Edits to an antibody Fv against a bacterial DUF2283 domain-containing protein

The target is a bacterial DUF2283 domain-containing protein, with the sequence: MKVHFDEKLDALYFHLDDSKIVESEEIQPGIIFDFNDQNQVVGIEIIQVRTRIPHANFKKIELEVS

The starting Fv, numbered sequentially along its heavy (H:) and light (L:) chains, is: VH: QVQLVESGGGLVQPGGSLRLSCAASGFTFSKKIMSWVRQAPGKGLEWVSAILGISGAAYYADSVKGRFTISRDNSKNTLYLQMNSLRAEDTAVYYCARDLILSILSPDFDVWGQGTLVTVSS VL: QSALTQPASVSGSPGQSITISCTGTSSNIGAGDFVSWYQQHPGKAPKLMIYGVNDRPSGVSNRFSGSKSGNTASLTISGLQAGDEADYYCSSGTLGGSLAVFGTGTKVEIK

Predicted structure:
Amino acid sequence: MKVHFDEKLDALYFHLDDSKIVESEEIQPGIIFDFNDQNQVVGIEIIQVRTRIPHANFKKIELEVS
Amino acid sequence: QVQLVESGGGLVQPGGSLRLSCAASGFTFSKKIMSWVRQAPGKGLEWVSAILGISGAAYYADSVKGRFTISRDNSKNTLYLQMNSLRAEDTAVYYCARDLILSILSPDFDVWGQGTLVTVSS
Amino acid sequence: QSALTQPASVSGSPGQSITISCTGTSSNIGAGDFVSWYQQHPGKAPKLMIYGVNDRPSGVSNRFSGSKSGNTASLTISGLQAGDEADYYCSSGTLGGSLAVFGTGTKVEIK
């Protein structure tokens, strides 16, 4: 899983799976799901990130596994 | 059946303004990222601007930022490009394009219009 | 933002295979699988032939294939036909989420 943040475009991308993207949909304003040919979500794109998370620190991302 | 048709091109003086339109049919226009891509005579392709369907968030190439405004009217299935402060280097065929993958990180334009010519000359 | 580098022209005989190179940097072609290829006949709009390095849209012949190694992507046209004579452009997204960049274009000539 890869996480990408573009500071210039204020966009965040989660790459969840390497399977081919065949369709994408904006499911809510500024939130985009990328789908493979089995209609599974393989990517998530979020724009206008600073509006949504005004104090987020993109230099530190923690993943907790229970 | 999927179709994009541009209109509004023409001859304009430097410093002038022009508004391009792109009529879309055969797909759910409001769900797709739409772009303008231009091609100067005898030159290659240059991406100009993009706009998201629901949010309406807009993105611009540095060469046109502050002078061009992309917009859309989802109720009319129409994409627009307002071009102000035109310069000779803006002379090009302007294409309306649909992004196959709704992603600003990997634009892949699967549907194109036939283009409309904009000429900026004295 | 610099255009991706392509040869100005490539030529081949009918039935031959040809390859068009597209060279960028580690921040675009080298960053991921963001490569697309477009075919453009004179006076016509571009047509998407390859996306995601080697994926073909519906209706595109399997004579067209793509590959990538390092910062260089390639389009291969096998079984070259007269209708393949056109200009070809690569494009790439970037890892930094920057704008798409197009290549300089390659004219394919059938001799």

All structures and binding effects here are computational predictions, and none is measured.

Trial 1 applies H:Ser55His and H:Leu105Ile to the starting design, the first running best. In CDR-H2, H:Ser55 hydrogen-bonds to target Glu26 and touches Pro29 (target residues carry no prefix); in CDR-H3, H:Leu105 lies against Tyr13. The variant is predicted to keep its affinity, and the edits are set aside. The histidine reaches Gly30, Ile47 and Gln48 but gives up the side-chain bond to Glu26, perhaps an even exchange. The isoleucine still meets Tyr13.

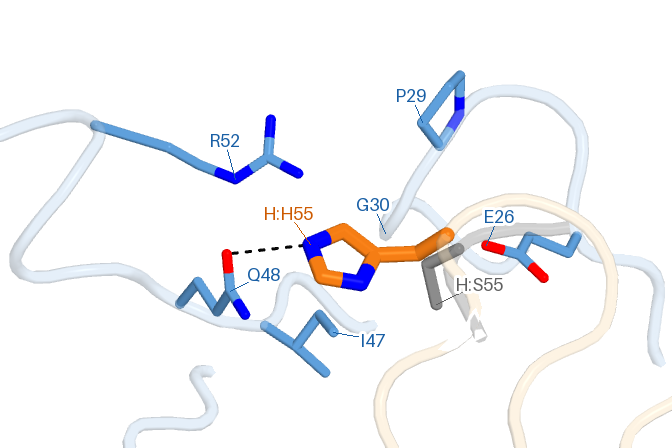
H:Ser55His near Glu26, Pro29 and Gln48, with the old side chain gray, the new one orange and target residues blue. Each close-up shows one of several predicted models, with close polar atoms joined by dashes; the text goes by what most predictions agree on, which may be fewer bonds.

Trial 2 makes H:Ile101Phe and H:Ile104Tyr in CDR-H3. H:Ile101 rests on Ile21, while H:Ile104 only grazes Leu9, Glu45 and Ile47. With these edits, the binder is expected to bind just as before, so neither is kept. The phenylalanine extends to Val22 and Glu23 and the tyrosine meets Asp6 and Tyr13, but wider aromatic contact evidently brings no net benefit.

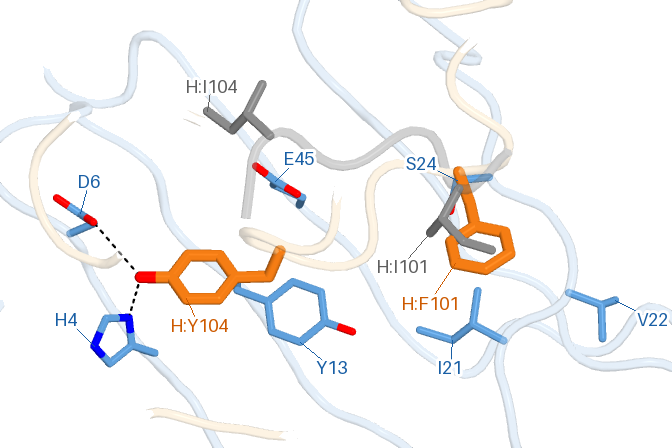
H:Ile101Phe and H:Ile104Tyr with Asp6, Tyr13, Ile21 and Val22.

Trial 3 makes L:Leu95Ile and L:Ser98Val in CDR-L3, where the leucine touches His4 and the serine has no lasting contact. The change does not appreciably alter predicted affinity and is dropped. Isoleucine takes over the His4 contact and valine stays clear of the target, so the interface chemistry hardly differs.

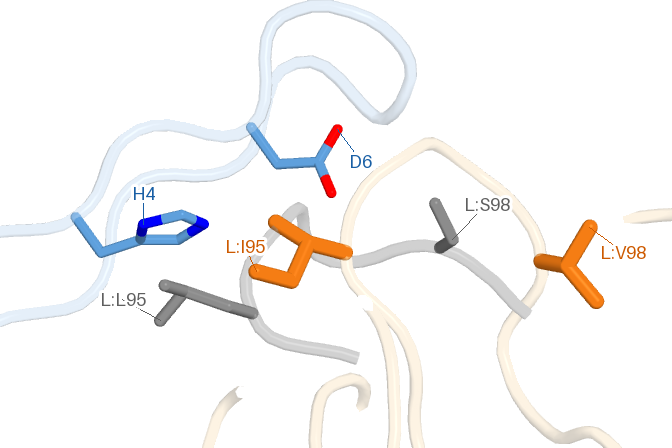
L:Leu95Ile and L:Ser98Val with His4 and Asp6.

Trial 4 combines H:Ser55Met with H:Ala57Leu in CDR-H2. The serine sits at Glu26 and Pro29, and the alanine brushes Ile47 and Gln48. The predicted outcome is essentially no change in affinity, and the running best stands. Both new side chains lie against Ile47 and Gln48, but this patch seems to offer little reward for bulk.

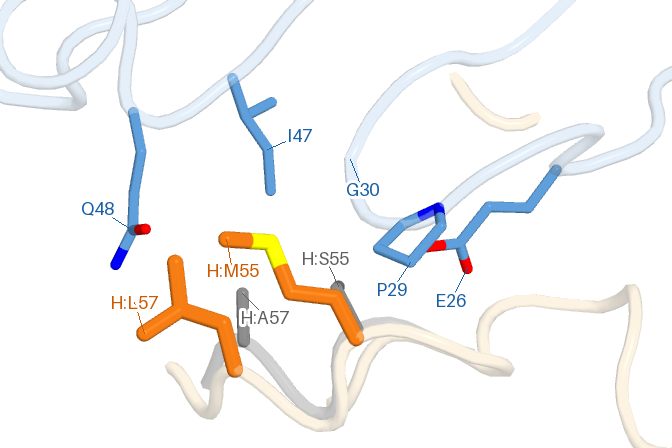
H:Ser55Met and H:Ala57Leu with Glu26, Pro29, Ile47 and Gln48.

Trial 5 makes H:Ser103Lys and H:Ile104Lys, replacing a serine hydrogen-bonded to Glu45 and the isoleucine that skims Leu9, Glu45 and Ile47. Computed affinity improves greatly, and this becomes the running best. Both lysines lie against Tyr13, while H:Lys104 also touches His4 and bonds to Glu45 through its backbone. Lysine offers a hydrocarbon stem for packing and a positive tip that may suit this acidic target, although neither forms a salt bridge in the model. Their separate contributions are unknown.

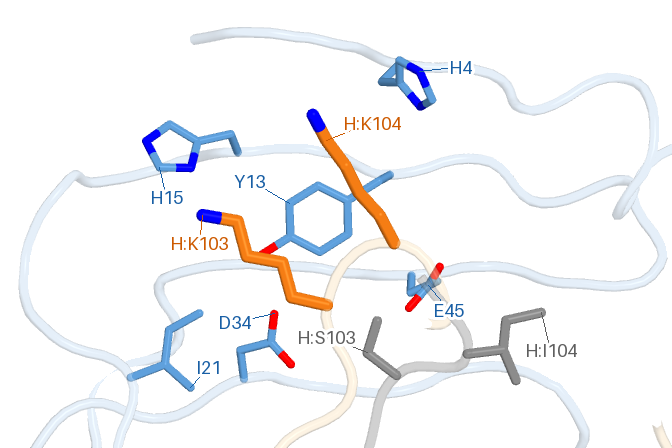
H:Ser103Lys and H:Ile104Lys with His4, Tyr13, Asp34 and Glu45.

Trial 6 makes H:Ile33Leu, H:Ser55Ala and H:Ile101Thr. H:Ile33, in CDR-H1, has no stable contact; H:Ser55 meets Glu26 and Pro29; and H:Ile101 now spans Ile21, Val22 and Glu23. Following these edits, the binder is predicted to bind more tightly, and all three are carried forward. The leucine stays off the target. Alanine keeps the Pro29 contact and the backbone bond to Glu26, so the serine hydroxyl appears dispensable. Threonine touches Ile21 and Glu23, and its polar, branched side chain may suit that mixed surface, though no edit can be credited alone.

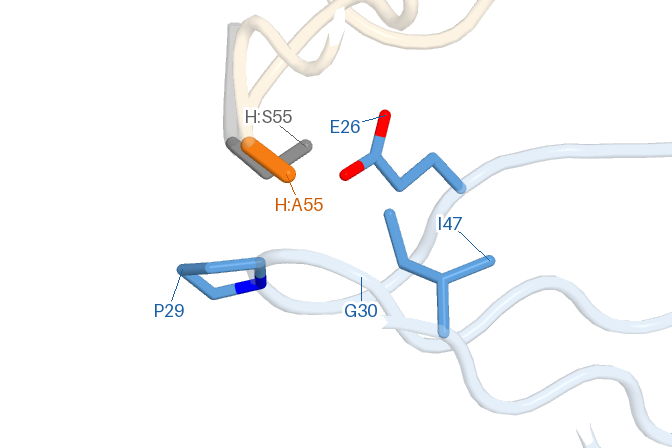
H:Ser55Ala with Glu26, Pro29, Gly30 and Ile47.

Trial 7 makes H:Ile54Gln, H:Thr101His and H:Lys104Phe. H:Ile54, in CDR-H2, covers Glu26, Gln28 and Pro29; H:Thr101 meets Ile21 and Glu23; and H:Lys104 touches His4, Tyr13 and Glu45. The variant loses a great deal of predicted affinity and is discarded. Glutamine adds a hydrogen bond to the Glu26 backbone but leaves Gln28, histidine leaves Glu23, and phenylalanine leaves His4. Thinner packing and the missing positive charge could both contribute.

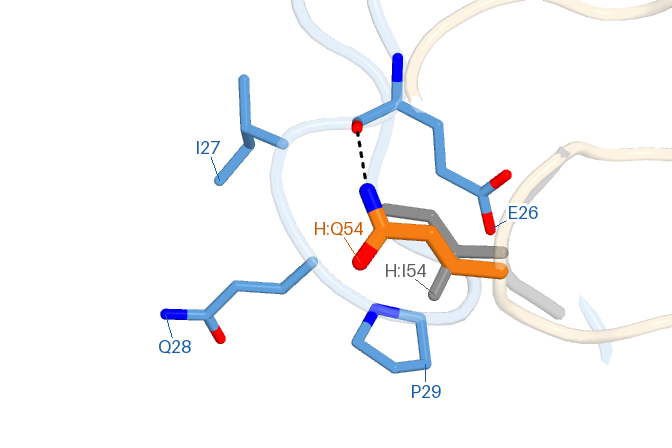
H:Ile54Gln with Glu26, Ile27, Gln28 and Pro29.

Trial 8 takes the same isoleucine at Glu26, Gln28 and Pro29 and threonine at Ile21 and Glu23, making H:Ile54Leu and H:Thr101Asn. With this pair, the binder is expected to bind far less avidly, so the running best is retained. Leucine preserves the isoleucine's contacts, asparagine touches only Ile21, and L:Arg56 loses a backbone bond to Lys20. These shifts hardly explain so large a drop. Both edits remove a branch next to the backbone, which may help shape the loops.

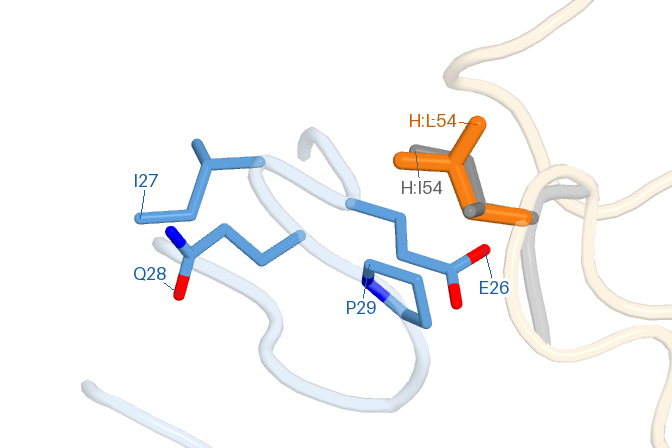
H:Ile54Leu with Glu26, Ile27, Gln28 and Pro29.

Trial 9 makes H:Leu102Ala and H:Lys104Ile in CDR-H3. The leucine's backbone bonds to Ser24, and the lysine engages His4, Tyr13 and Glu45. The change sharply decreases predicted affinity and is not kept. Alanine touches Ile32, and the Ser24 bond passes to H:Thr101. Isoleucine faces Leu9, Ala11 and Glu45 instead of His4 and Tyr13, while H:Leu105 loses its backbone bond to Glu45. The loop appears to settle differently, with less charge to complement the target.

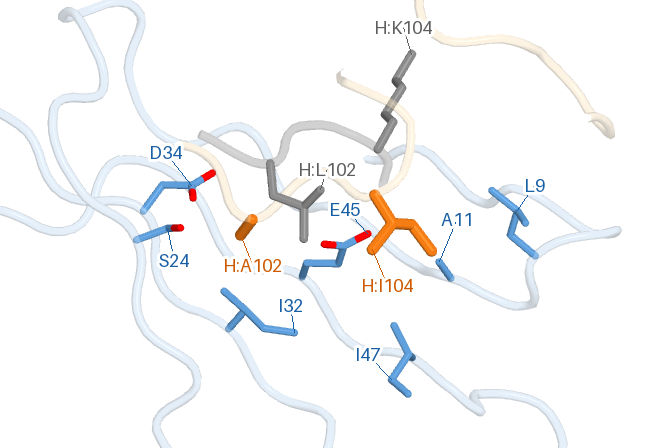
H:Leu102Ala and H:Lys104Ile with Leu9, Ala11, Ser24, Ile32 and Glu45.

Trial 10 makes H:Gly53Arg and H:Lys103Ala. The glycine, in CDR-H2, forms a backbone bond to Glu26, and the lysine rests on Tyr13. The predicted outcome is a large loss of affinity, and both edits are dropped. The modelled complex is too uncertain for contacts to be read. Crowding at the glycine site and removal of the lysine are both possible causes.

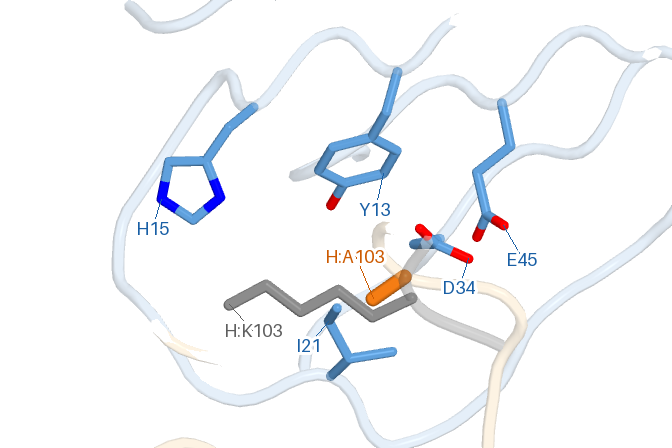
H:Lys103Ala with Tyr13, Ile21, Asp34 and Glu45.

Trial 11 makes H:Leu52Tyr and H:Leu100Phe. H:Leu52, in CDR-H2, touches Ile32 and Ile47, while H:Leu100, in CDR-H3, pairs backbone to backbone with Ser24. Computed affinity worsens, and the running best stays. Those contacts survive and phenylalanine adds Val22, but H:Leu105 comes away from Ile47. The larger rings may disturb how the neighboring loops sit.

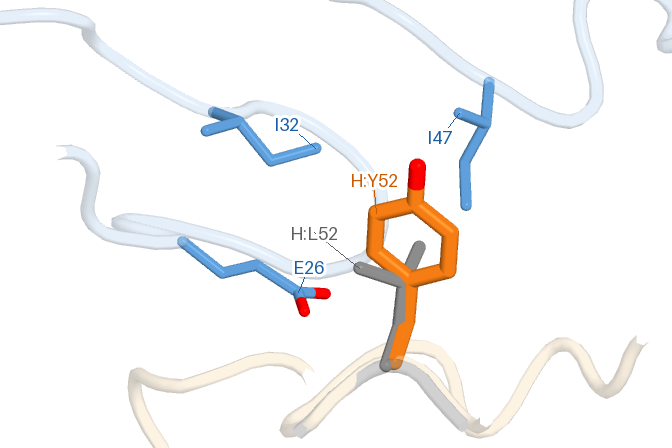
H:Leu52Tyr with Glu26, Ile32 and Ile47.

Trial 12 makes H:Gly53Glu and L:Gly97Glu. The first glycine bonds to Glu26, and the second, in CDR-L3, just brushes Leu9. Following these edits, the binder is predicted to bind less tightly, so they are left behind. H:Glu53 keeps the backbone bond, and L:Glu97 only skims Lys8 and Leu9. Added negative charge may be unwelcome near Glu26, or the loops may need glycine's conformational freedom.

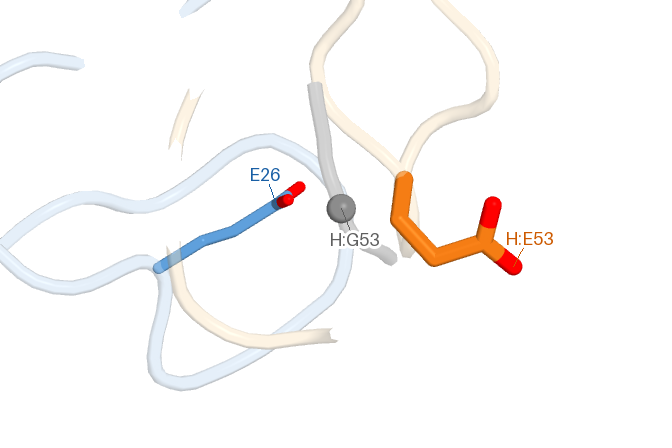
H:Gly53Glu with Glu26.

Trial 13 makes H:Ile54His and H:Tyr59Pro in CDR-H2, where the isoleucine covers Glu26, Gln28 and Pro29 and the tyrosine lies against Leu9. The variant loses much of its predicted affinity and is discarded. Histidine misses Gln28, proline has no lasting contact, and H:Lys104 loses its backbone bond to Glu45. Lost nonpolar packing is a plausible cause, and proline may also distort the binder's strand.

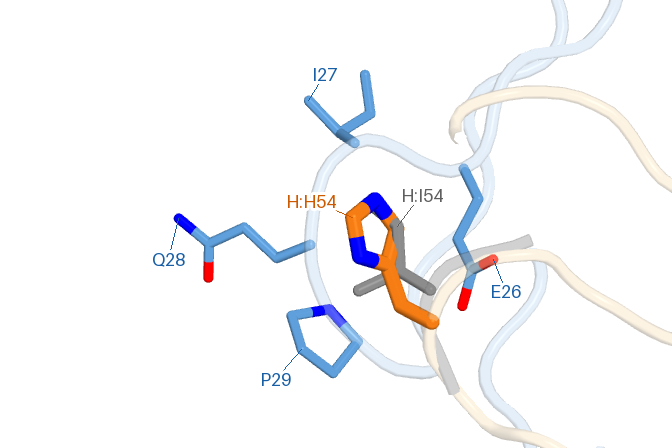
H:Ile54His with Glu26, Ile27, Gln28 and Pro29.

Trial 14 makes H:Leu52Ser and H:Ala58Pro in CDR-H2. The leucine touches Ile32 and Ile47, and the alanine has no regular partner on the target. With these edits, the binder is expected to bind more avidly, and it becomes the running best. Serine only grazes Glu26 and Ile47, and proline stays clear, so their own contacts do not explain the gain. Nearby, H:Ala57 meets Gln48, H:Thr101 meets Val22 and H:Leu102 lies against Ser24. Less bulk at H:52 or a stiffer backbone at H:58 may let the loops seat better.

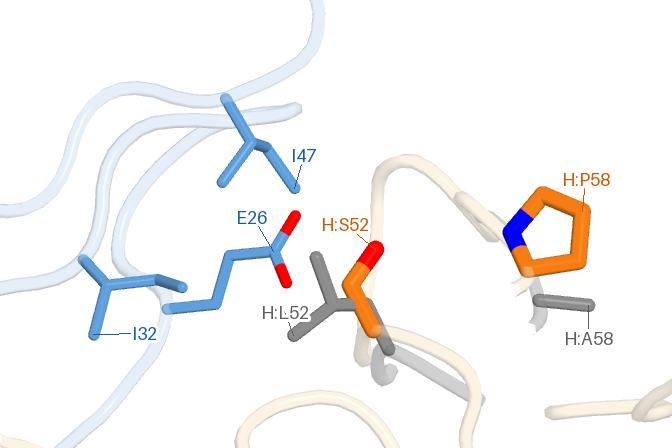
H:Leu52Ser and H:Ala58Pro with Glu26, Ile32 and Ile47.

Trial 15 makes H:Asp99Ser in CDR-H3 and L:Ser98Pro in CDR-L3, at positions without persistent target contact. The change leaves predicted affinity much as it is and is not adopted. Neither replacement engages the target, which suggests that removing a negative charge away from the contact surface achieves little.

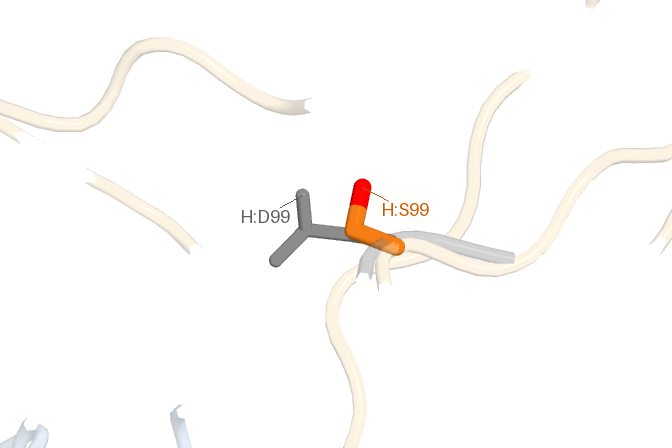
H:Asp99Ser, with no target residue near enough to be drawn.

Trial 16 makes H:Thr101Phe, L:Asp55Trp and L:Gly96Glu. The threonine spans Ile21, Val22 and Glu23; the aspartate, in CDR-L2, touches Lys20; and the glycine, in CDR-L3, makes a backbone bond to Asp6. The predicted outcome is a large loss of affinity, and the running best stands. Phenylalanine keeps only Ile21, tryptophan covers Lys20 and Ile21, and glutamate forfeits the Asp6 bond. Placing an acid near Asp6 is a plausible fault, especially as H:Phe101 is tolerated in trial 2, albeit in a different background.

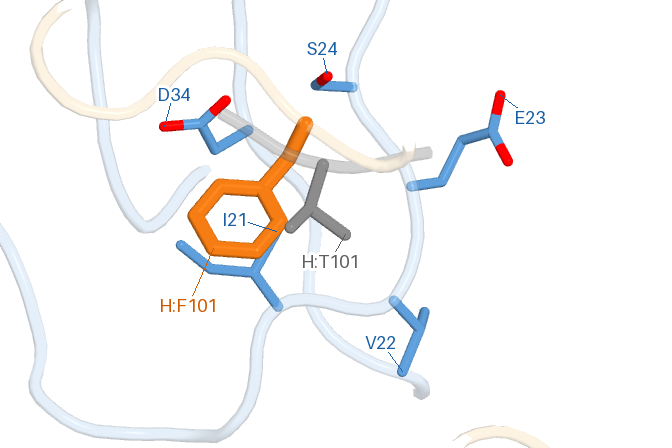
H:Thr101Phe with Ile21, Val22, Glu23 and Ser24.

Trial 17 pairs H:Pro107Ile in CDR-H3 with L:Ser98Pro, and neither old residue holds a contact with the target. Computed affinity is maintained, and the edits are set aside. Both replacements remain off the interface, which probably accounts for the tolerance.

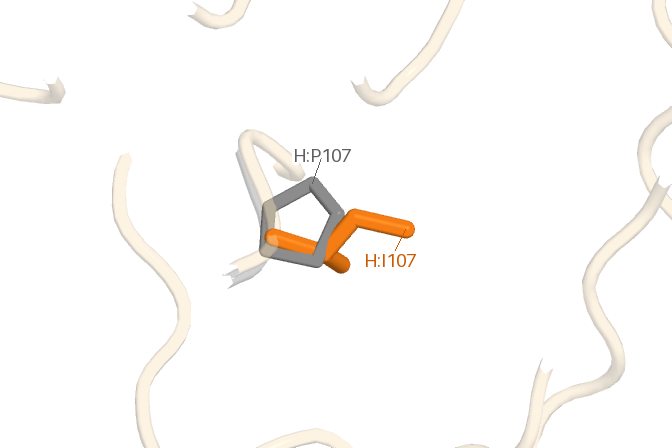
H:Pro107Ile, with no target residue within drawing range.

Trial 18 makes H:Lys32Tyr, H:Leu102His and H:Leu105Tyr. H:Lys32, in CDR-H1, forms a salt bridge with Glu23 and bonds to the Ser24 backbone. H:Leu102 meets Ser24, Ile32 and Glu45, and H:Leu105 meets Leu9, Glu45 and Ile47. Following these edits, the binder is predicted to bind far less tightly, and none is kept. H:Tyr32 hydrogen-bonds to Glu23, H:His102 to Glu45, and H:Tyr105 to the backbone of Ala11, Leu12 and Tyr13. These bonds apparently cannot repay the loss of the salt bridge, the packing on Ile32 and Ile47, and the H:Lys104 backbone bond to Glu45.

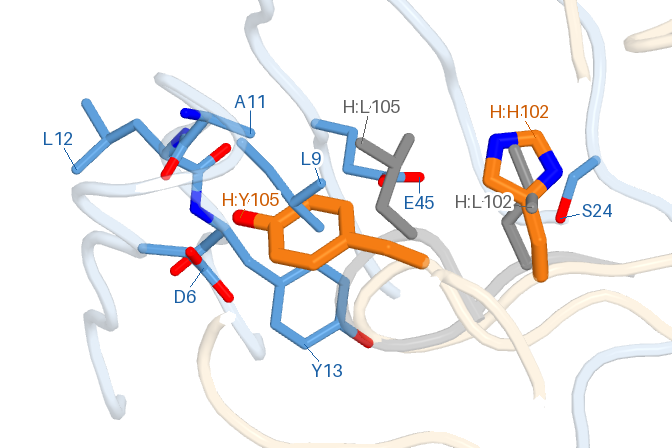
H:Leu102His and H:Leu105Tyr with Leu9, Ala11, Tyr13, Ser24 and Glu45.

The overall best is the design from trial 14, predicted to bind far more tightly than the start, with a confidently modelled interface. It carries H:Ile33Leu, H:Leu52Ser, H:Ser55Ala, H:Ala58Pro, H:Ile101Thr, H:Ser103Lys and H:Ile104Lys, and its sequence is: VH: QVQLVESGGGLVQPGGSLRLSCAASGFTFSKKLMSWVRQAPGKGLEWVSAISGIAGAPYYADSVKGRFTISRDNSKNTLYLQMNSLRAEDTAVYYCARDLTLKKLSPDFDVWGQGTLVTVSS VL: QSALTQPASVSGSPGQSITISCTGTSSNIGAGDFVSWYQQHPGKAPKLMIYGVNDRPSGVSNRFSGSKSGNTASLTISGLQAGDEADYYCSSGTLGGSLAVFGTGTKVEIK

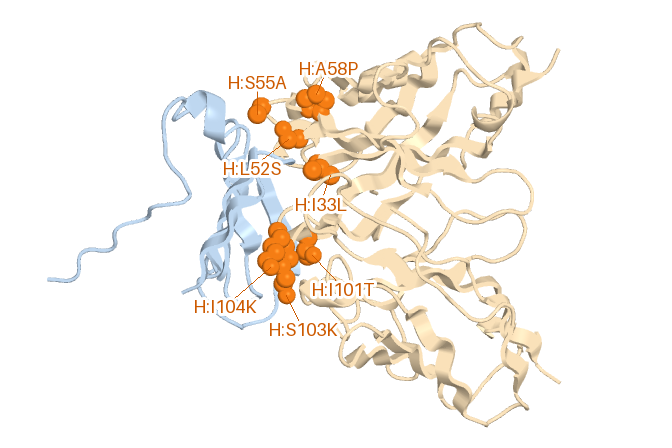
The whole final complex, with the target pale blue, the binder pale orange and side chains that differ from the start as orange spheres.

The predictions favor a binder that holds this target through backbone hydrogen bonds: H:53 to H:55 with Glu26, H:100 and H:102 with Ser24, H:104 and H:105 with Glu45, and L:96 with Asp6. Around these they favor positive charge, with H:Lys31 and H:Lys32 paired to Glu25 and Glu23, and H:Lys103 and H:Lys104 laid against Tyr13. Nonpolar contact comes from H:Ile54 at Pro29, H:Leu102 at Ile32, H:Leu105 at Leu9 and Ile47, and H:Tyr59 at Leu9. The preferred design has small residues at H:52 and H:55, proline at H:58, compact threonine at H:101, and glycine at H:53 and L:96.

Because every trial combines edits, these preferences are inferences about individual positions. The predictions argue against putting acidic side chains near Glu26 or Asp6, removing the interface lysines, or replacing H:Ile54, and they give no support to adding bulk merely to touch more of the target.